Q: What chemical problem does this site on glucose 1-dehydrogenase pose for a nanobody?

A: It mixes proline-rich loops and nonpolar helix surfaces with charges of both signs. A binder has to cover the greasy parts without burying polar groups unpartnered. The structures and outcomes discussed here are computed predictions, plausible but untested by experiment.

Q: The target sequence is: MYDFENTVALVTGAGSGIGRATATRFAAEGATVVVADIDTTGGPATVEQIAADDGDATFVEVDTSESDSIAALVEATLDEYGRLDYAVNNAAIGNTPAPLPEIDEDEWARVLDVNQTGVWAGMKHEIPALSDSGGGAIVNVSSKAGLRGSPGRSPYAASKHGVVGLTRTAALETATEGVRVNAVCPTIVETPALASMSEAERTAVVEEVPMERAASPDEVASAVVWLCSDEASFVTGHALPVDGGETQQ

The starting nanobody is: QVQLVESGGGSVQPGESLRLSCQASGRNPFLNAMAWYRQAPGKQRELVARISYLGKTRYGDSAWGRFTISRDNTRNTVYLQMTSLNVEDTAVYYCNGIQKFESRDFPAPFYWGRGTQVTVSS

Modelled complex:
């Protein structure tokens, strides 16, 4: 549907889930894709899947909790391909659920480092590269937890709200440079763990979703790719729910 | 790790009432939702009632109008008040606890109790 020929897309967390689906969709639309992940098994597997469908991708190992690692990732992208047109900041971790006063302090710091600081550091290095390439788009993967409270998930919810705040701020600052910045806010997404659950367990986990199911990774990827495309050319600073209506209740 | 312990089961006559309780314990006993399921001999396990951390309830068809679920978040305990019991309510009742998946692929564990027997006979 879209024409991404001669463009370069960088996707973090691309070794599985939403990131893999997003990388695969960019490649299917003609982009060259940098598949970035800390997972040195899942990342190359994504590249192999893209290559099997005659797509163009390469794997780069990255630790998004480390700003220098992100800087090296962007540098490697520019060294290999000479440009950056789209960046998707998708890497994230969750916390062990607990009431806020019972959250472990080290876990608090780790979740913020990966989910919030990692997105900031990603954009810190991506924005100059995008601007120097004639503009482009960033999509940050937040969550429904970035739009509303989530009991038991205070570090995660804080980090994902922070991602929305970073998105809005970056969009305003980059508007005249031709760089659009948006977020997607998914609900529960289909995973092998969810697929292996009993029917009763699946019903319980999707109970709060008005559409009564999990989103597929492809459904989230479609929203991401649309936000990066020229079809969204006047959309910037937006936090788009991809949640089957969940946050509208 | 969370451990769920049911209590309050037993034998009663038709028309009587029972109150089941289930307490979550362990290092991190937080559960986003707690529920009661039951399994009669030769039948599949079915939802009786579920209650979220914020108090939203859902009832299975067999519980409609007769059973009430509630929870005490400070005690990590869920209750099932059963009234107007009949012989068809004879089953093992299981406590269930779950943390909902986040918007990503961060699975939350499911926890099951060992069950408590409810027998309704004349």
């Amino acid at each position: 549907m879209y024409d991404f020929e001669n463009t370069v897309a960088l996707v973090t967390g691309a070794g599985s889930g939403i990131g893999r689906a997003t990388a695969t969709r960019f490649a299917a639309e003609g982009a060259t894709v940098v598949v970035a992940d800390i997972d040195t098994t899942g990342g190359p597997a994504t590249v192999e899947q893209i290559a099997a469908d005659d797509g163009d991708a390469t794997f780069v190992e990255v630790d998004t909790s480390e700003s220098d690692s992100i800087a090296a990732l962007v540098e490697a992208t520019l060294d290999e391909y000479g440009r950056l047109d789209y960046a998707v900041n998708n890497a994230a971790i969750g916390n062990t659920p607990a009431p806020l006063p019972e959250i472990d302090e080290d876990e608090w710091a780790r979740v913020l480092d990966v989910n919030q600081t990692g997105v900031w550091a990603g954009m810190k290095h991506e924005i100059p590269a995008l601007s120097d390439s004639g503009g482009g788009a960033i999509v940050n993967v937040s969550s429904k937890a970035g739009l509303r409270g989530s009991p038991g998930r205070s570090p995660y919810a804080a980090s994902k709200h922070g991602v929305v705040g970073l998105t809005r701020t970056a969009a305003l600052e980059t508007a005249t440079e031709g760089v659009r910045v948006n977020a997607v806010c998914p609900t529960i997404v289909e995973t092998p763990a969810l697929a292996s659950m009993s029917e009763a367990e699946r019903t319980a986990v999707v109970e709060e979703v008005p559409m009564e199911r999990a989103a597929s990774p492809d459904e989230v990827a479609s929203a991401v790719v649309w936000l990066c495309s020229d079809e969204a050319s006047f959309v910037t600073g937006h936090a788009l729910p991809v949640d089957g209506g969940e946050t509208q209740q | 790790q969370v451990q769920l312990v049911e209590s309050g089961g037993g034998s009663v006559q038709p028309g009587e009432s029972l109150r089941l309780s289930c307490q979550a314990s362990g290092r991190n006993p937080f559960l986003n939702a707690m529920a009661w399921y039951r399994q009669a001999p030769g039948k599949q396990r079915e939802l009786v009632a579920r209650i979220s951390y914020l108090g939203k309830t859902r009832y299975g068809d067999s519980a409609w109008g007769r059973f009430t679920i509630s929870r005490d978040n400070t005690r990590n305990t869920v209750y099932l008040q059963m009234t107007s019991l009949n012989v068809e309510d004879t089953a093992v009742y299981y406590c269930n606890g779950i943390q909902k998946f986040e918007s990503r692929d961060f699975p939350a564990p499911f926890y099951w109790g060992r069950g408590t027997q409810v027998t309704v006979s004349s």

Numbering each chain sequentially, without an antibody scheme, what happens with P107S in the binder's CDR3, where proline rests on target A193?

A: Predicted binding is stronger, so this becomes the reference, the best design so far, on which the next step is built and judged. Serine has no lasting contact, but the pose shifts: binder F106 now meets target I188 and V205, and its backbone hydrogen-bonds to T191. Removing proline may let the loop settle differently.

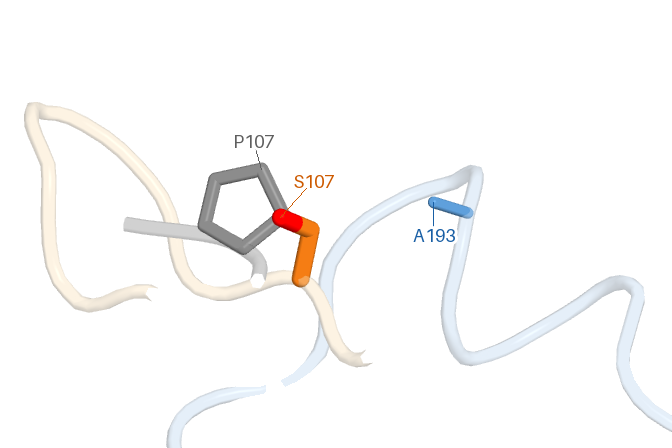
P107S is shown by target A193, with the old side chain gray, the new one orange and the target blue. Each close-up shows one of several predicted models, with close polar atoms joined by dashes; a bond that most other predictions lack is treated as absent in the text.

Q: In CDR2, R58 lies against target E207 and forms a salt bridge with it. What does R58Y do?

A: Predicted binding is about the same, and the reference keeps arginine. Tyrosine still touches E207 without the charge pairing, suggesting that this bridge is replaceable.

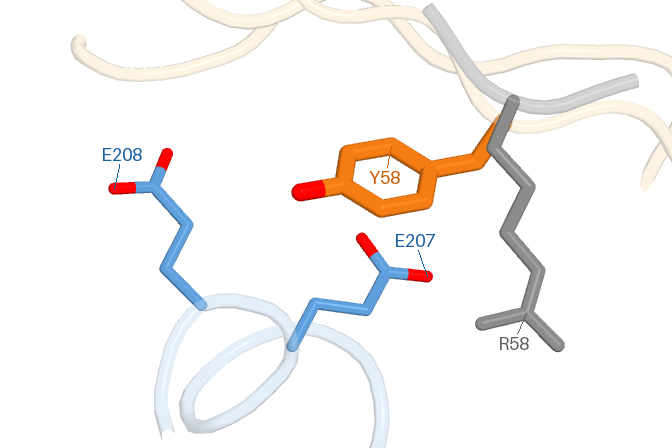
R58Y is shown with target E207 and E208.

Q: F110 in CDR3 covers target M197, E201, A204 and V205. How does F110Y fare?

A: It is predicted to bind far worse and is dropped. Tyrosine retains only E201 and A204, while binder R58 loses its salt bridge and F106 its backbone hydrogen bond. The added hydroxyl may fit this largely nonpolar patch poorly and displace neighbouring contacts.

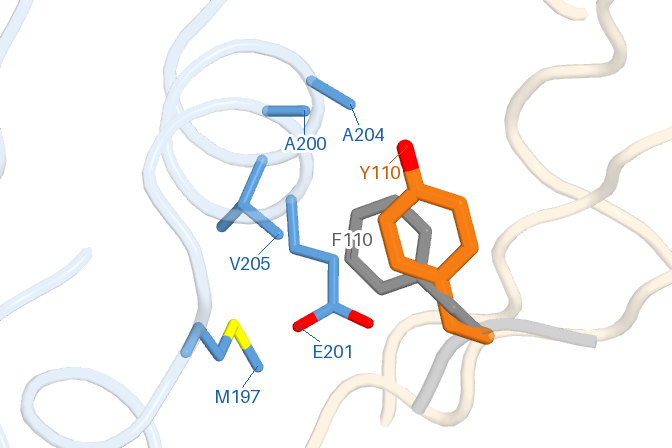
F110Y is shown among target M197, E201, A204 and V205.

Q: What about S103G in CDR3, where serine shares a backbone-to-backbone hydrogen bond with target G94?

A: It outperforms the reference in silico and is carried forward. That bond disappears, and glycine only grazes target A92, I93, G94 and Y156. The contacts don't explain the gain, though glycine might relieve loop strain.

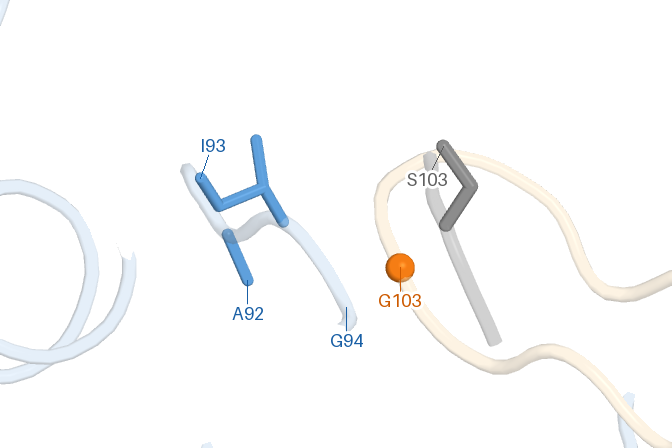
S103G is shown beside target A92, I93 and G94.

Q: Y53 in CDR2 sits on target P151. What follows from Y53L?

A: Predicted binding is much weaker, so tyrosine stays. Leucine still reaches P151, but binder L54 no longer does, and hydrogen bonds from binder N28 to target P97 and binder F106 to target T191 vanish. Aromatic rings stack well on proline, so this one may position the wider interface.

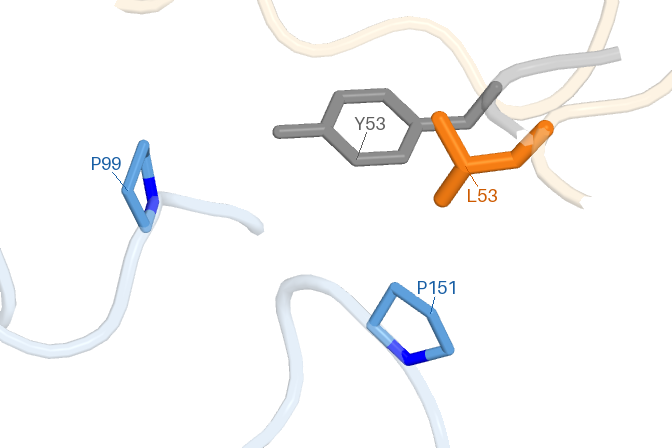
Y53L is shown with target P99 and P151.

Q: R50 in CDR2 touches target A204 and forms a salt bridge with E207. And R50F?

A: It underperforms in silico and is set aside. Phenylalanine contacts both residues but cannot balance the glutamate's charge, which probably accounts for the loss.

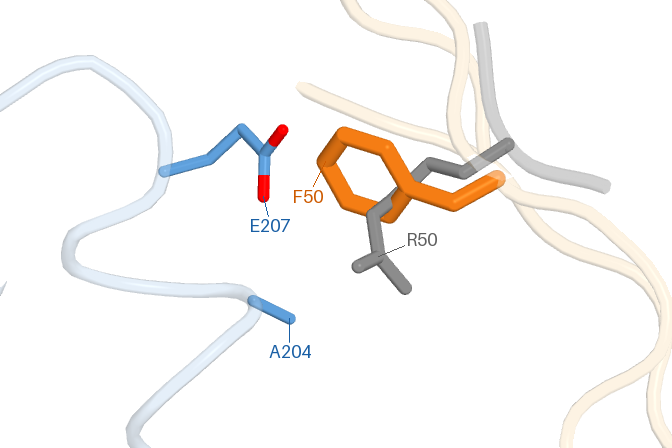
R50F is shown near target A204 and E207.

Q: P109 in CDR3 has no persistent target contact. What comes of P109D?

A: The design is predicted to bind better and becomes the reference. Aspartate finds no steady partner either, and binder F110 slips off target A204. Contacts offer no explanation; altered loop shape or overall charge might contribute.

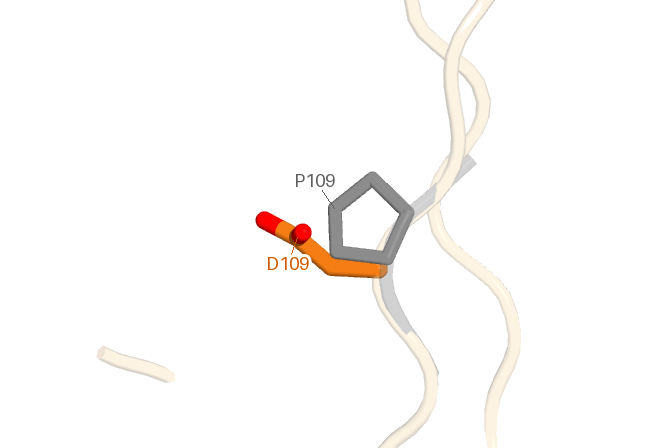
P109D is shown with no target residue close enough to draw.

Q: Q99 in CDR3 just brushes target P97. How does Q99K compare?

A: Predicted binding is essentially unchanged, and glutamine remains. Lysine also only skims the proline, apparently finding no use for its charge.

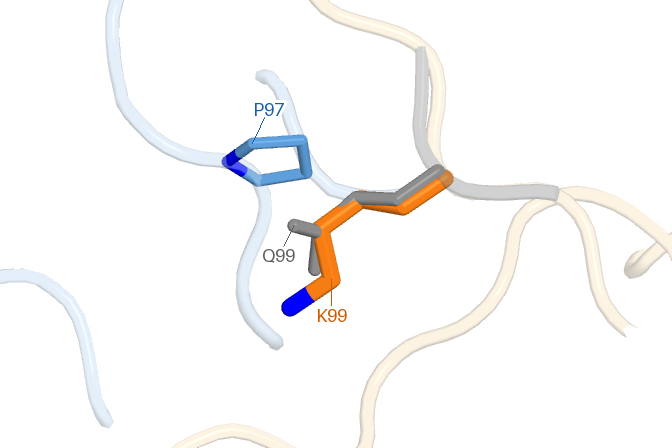
Q99K is shown beside target P97.

Q: And N28H in CDR1, where asparagine makes marginal contact with target T96?

A: It ties with the reference in silico and isn't kept. Histidine lies more fully against T96, but that seems to add little.

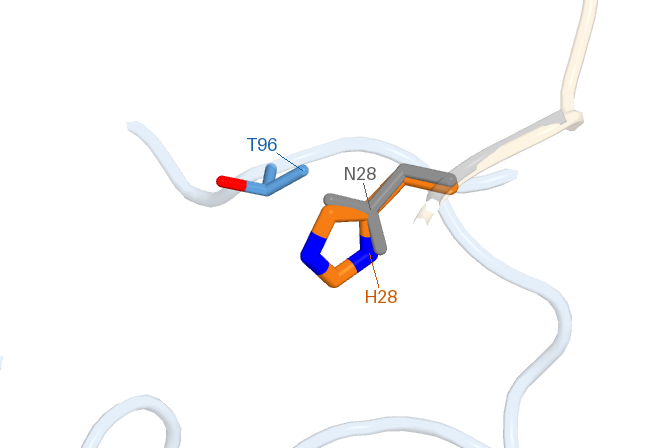
N28H is shown beside target T96.

Q: N32 in CDR1 has no stable partner, and S52 in CDR2 scarcely reaches target E208. What does N32D+S52Y do?

A: Predicted binding is stronger, and both mutations enter the reference. D32 forms a salt bridge with target R153. Y52 rests on target E208 and hydrogen-bonds to E207 and the backbone of A204. Binder K100 gains a salt bridge to target E208 and a backbone hydrogen bond to R153, while binder E102 stops packing against R153. Charge matching and tyrosine's longer reach could both help, but this step cannot separate them.

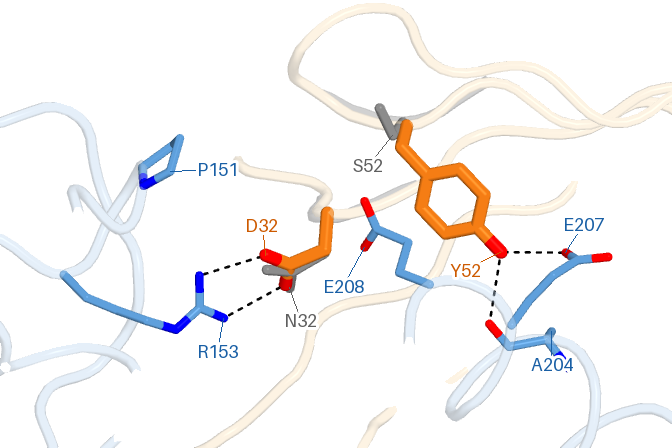
N32D+S52Y is shown with target P151, R153, A204, E207 and E208.

Q: F101 in CDR3 leans on target P97. What about F101L?

A: It makes no appreciable difference to predicted binding, so phenylalanine stays. Leucine has only a glancing contact with P97, and binder R104 leaves target G13. Neither contact appears decisive.

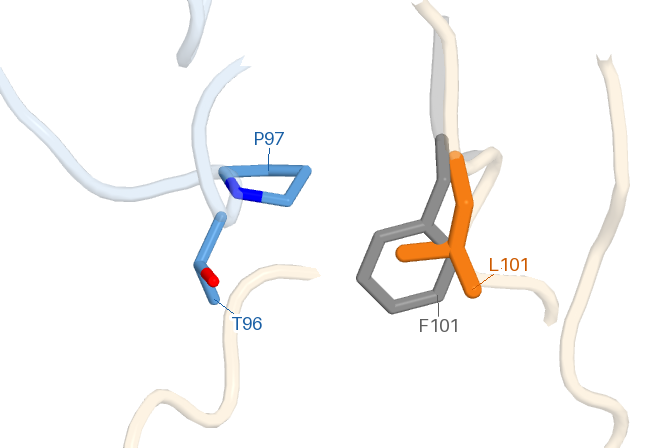
F101L is shown with target T96 and P97.

Q: Binder E102 in CDR3 forms a salt bridge with target K144. What happens with E102K?

A: That design is predicted to bind worse and is discarded. Lysine lies on target P97 instead. Binder F101 moves from P97 to target I188, and binder G103 gains a backbone bond with target G94. Binder R104 loses target G13 and S16 and approaches the target's positive R110. Reversing the charge probably costs the bridge and rearranges the loop unfavorably.

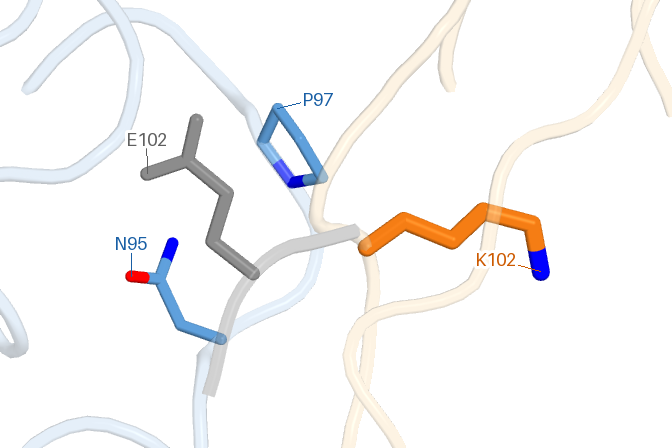
E102K is shown near target N95 and P97, with the old binder laid onto the new pose.

Q: L54 in CDR2 touches target P151. How does L54P do?

A: Predicted binding is weaker, and leucine is retained. Proline keeps that contact, and binder D105 gains a hydrogen bond to target S16. However, binder F30 loses target P151, and binder Y52 and I98 lose their contacts with target A204. Proline's constrained backbone may distort CDR2.

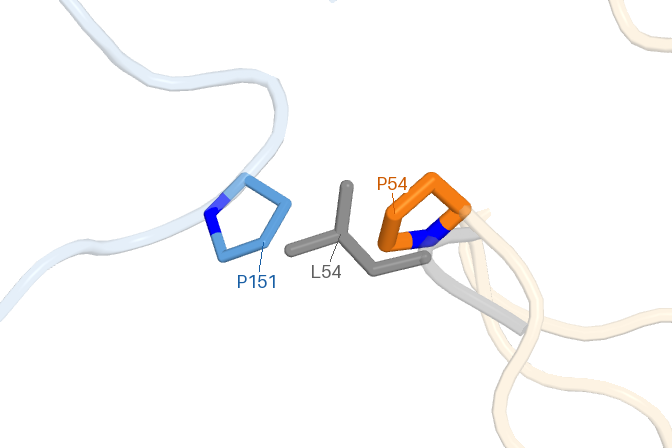
L54P is shown at target P151, with the old binder overlaid on the new pose.

Q: F106 in CDR3 contacts target I188 and V205, with its backbone bonded to T191. What does F106L bring?

A: It underperforms the reference in silico and is not adopted. Leucine touches target I188 and L194, but the V205 contact and the hydrogen bond are gone. The larger ring likely spans this patch better and holds the backbone in place.

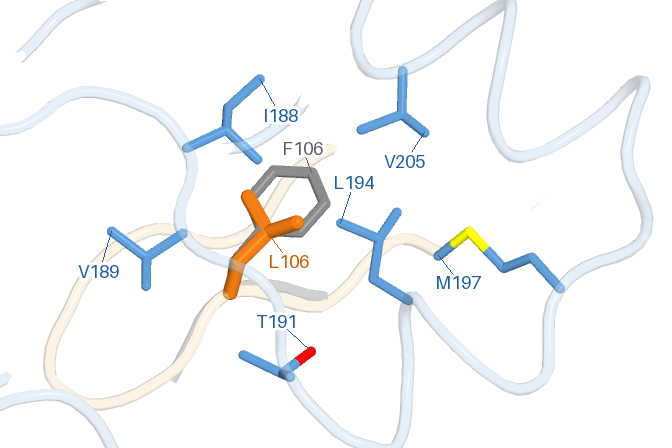
F106L is shown among target I188, T191, L194 and V205.

Q: N28 in CDR1 now rests against target T96. What of N28L?

A: Predicted binding holds level, and the reference stands. Leucine makes the same contact. Together with histidine's result, this suggests a tolerant position.

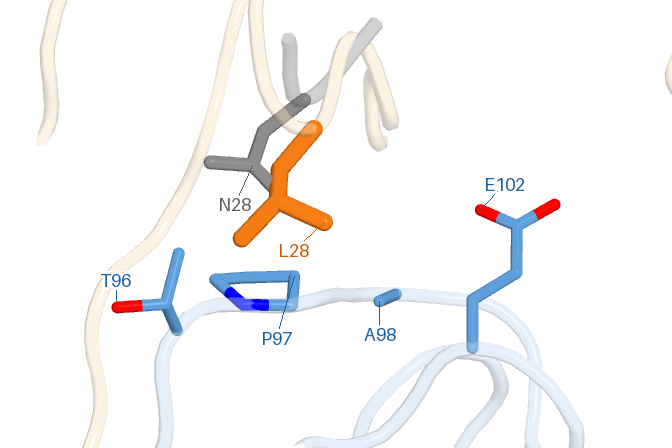
N28L is shown with the target's T96, P97, A98 and E102.

Q: Q99 in CDR3 now sits against target P97. And Q99I?

A: It is predicted to bind about equally well and isn't carried forward. Isoleucine keeps P97, while binder I98 loses target A204 and binder R104 loses target G13. As with lysine, side-chain identity seems to matter little here.

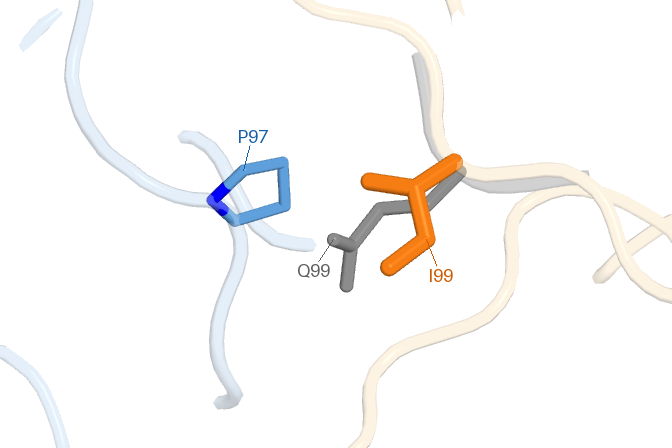
Q99I is shown next to target P97.

Q: F110 in CDR3 currently covers target M197, E201 and V205. How does F110I fare?

A: The two designs are comparable in silico, so phenylalanine remains. Isoleucine touches only E201. Since it gives up M197 and V205 without penalty, tyrosine's earlier cost more plausibly reflects its hydroxyl or extra length than lost packing, although the reference differs between those steps.

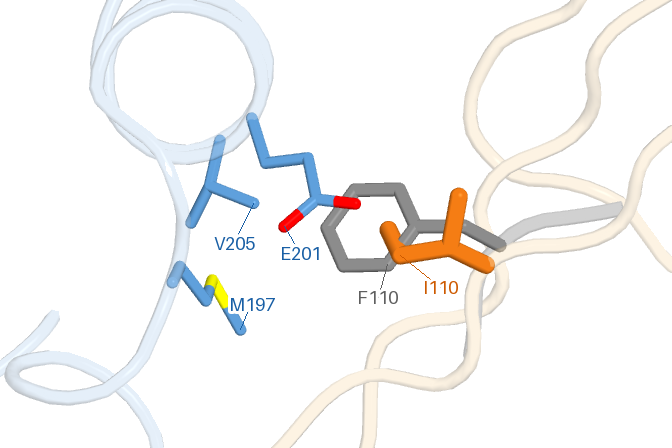
F110I is shown with target M197, E201 and V205.

Q: Which design is best overall?

A: The one carrying N32D+S52Y+S103G+P107S+P109D. It is predicted to bind far better than the start, and its interface is modelled with confidence.

Its sequence is: QVQLVESGGGSVQPGESLRLSCQASGRNPFLDAMAWYRQAPGKQRELVARIYYLGKTRYGDSAWGRFTISRDNTRNTVYLQMTSLNVEDTAVYYCNGIQKFEGRDFSADFYWGRGTQVTVSS

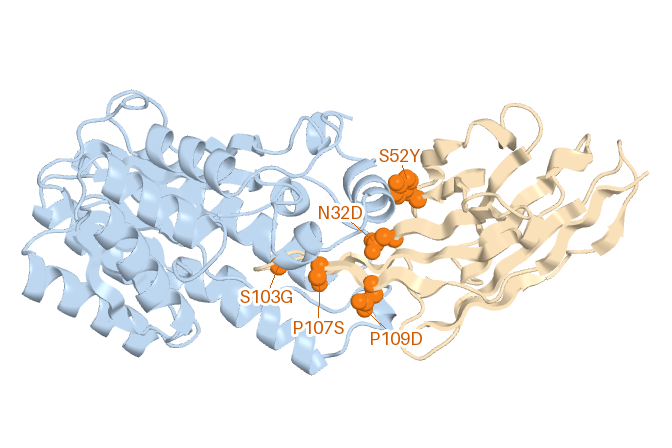
The final complex shows the target in pale blue and the binder in pale orange, with side chains that differ from the start as orange spheres.

Q: What does this target want from a binder?

A: The predictions favor aromatic rings on two nonpolar patches: binder Y53 on target P151, and binder F106 across target I188 and V205. Leucine falls short at both. Binder F30 also covers the target's proline-rich loops, though no mutation tests it, and binder position 110 accepts nonpolar phenylalanine or isoleucine.

Around these, they favor complementary charges, with binder R50 facing target E207 and binder E102 facing target K144. The binder's D32 and Y52, taken together, add a salt bridge and hydrogen bonds. In CDR3, G103, S107 and D109 are preferred despite little direct contact, perhaps through loop shape. Binder positions 28, 58, 99 and 101 tolerate the alternatives tried.

The predictions argue against losing the charge at binder position 50, reversing it at 102, and placing proline at 54 or tyrosine at 110.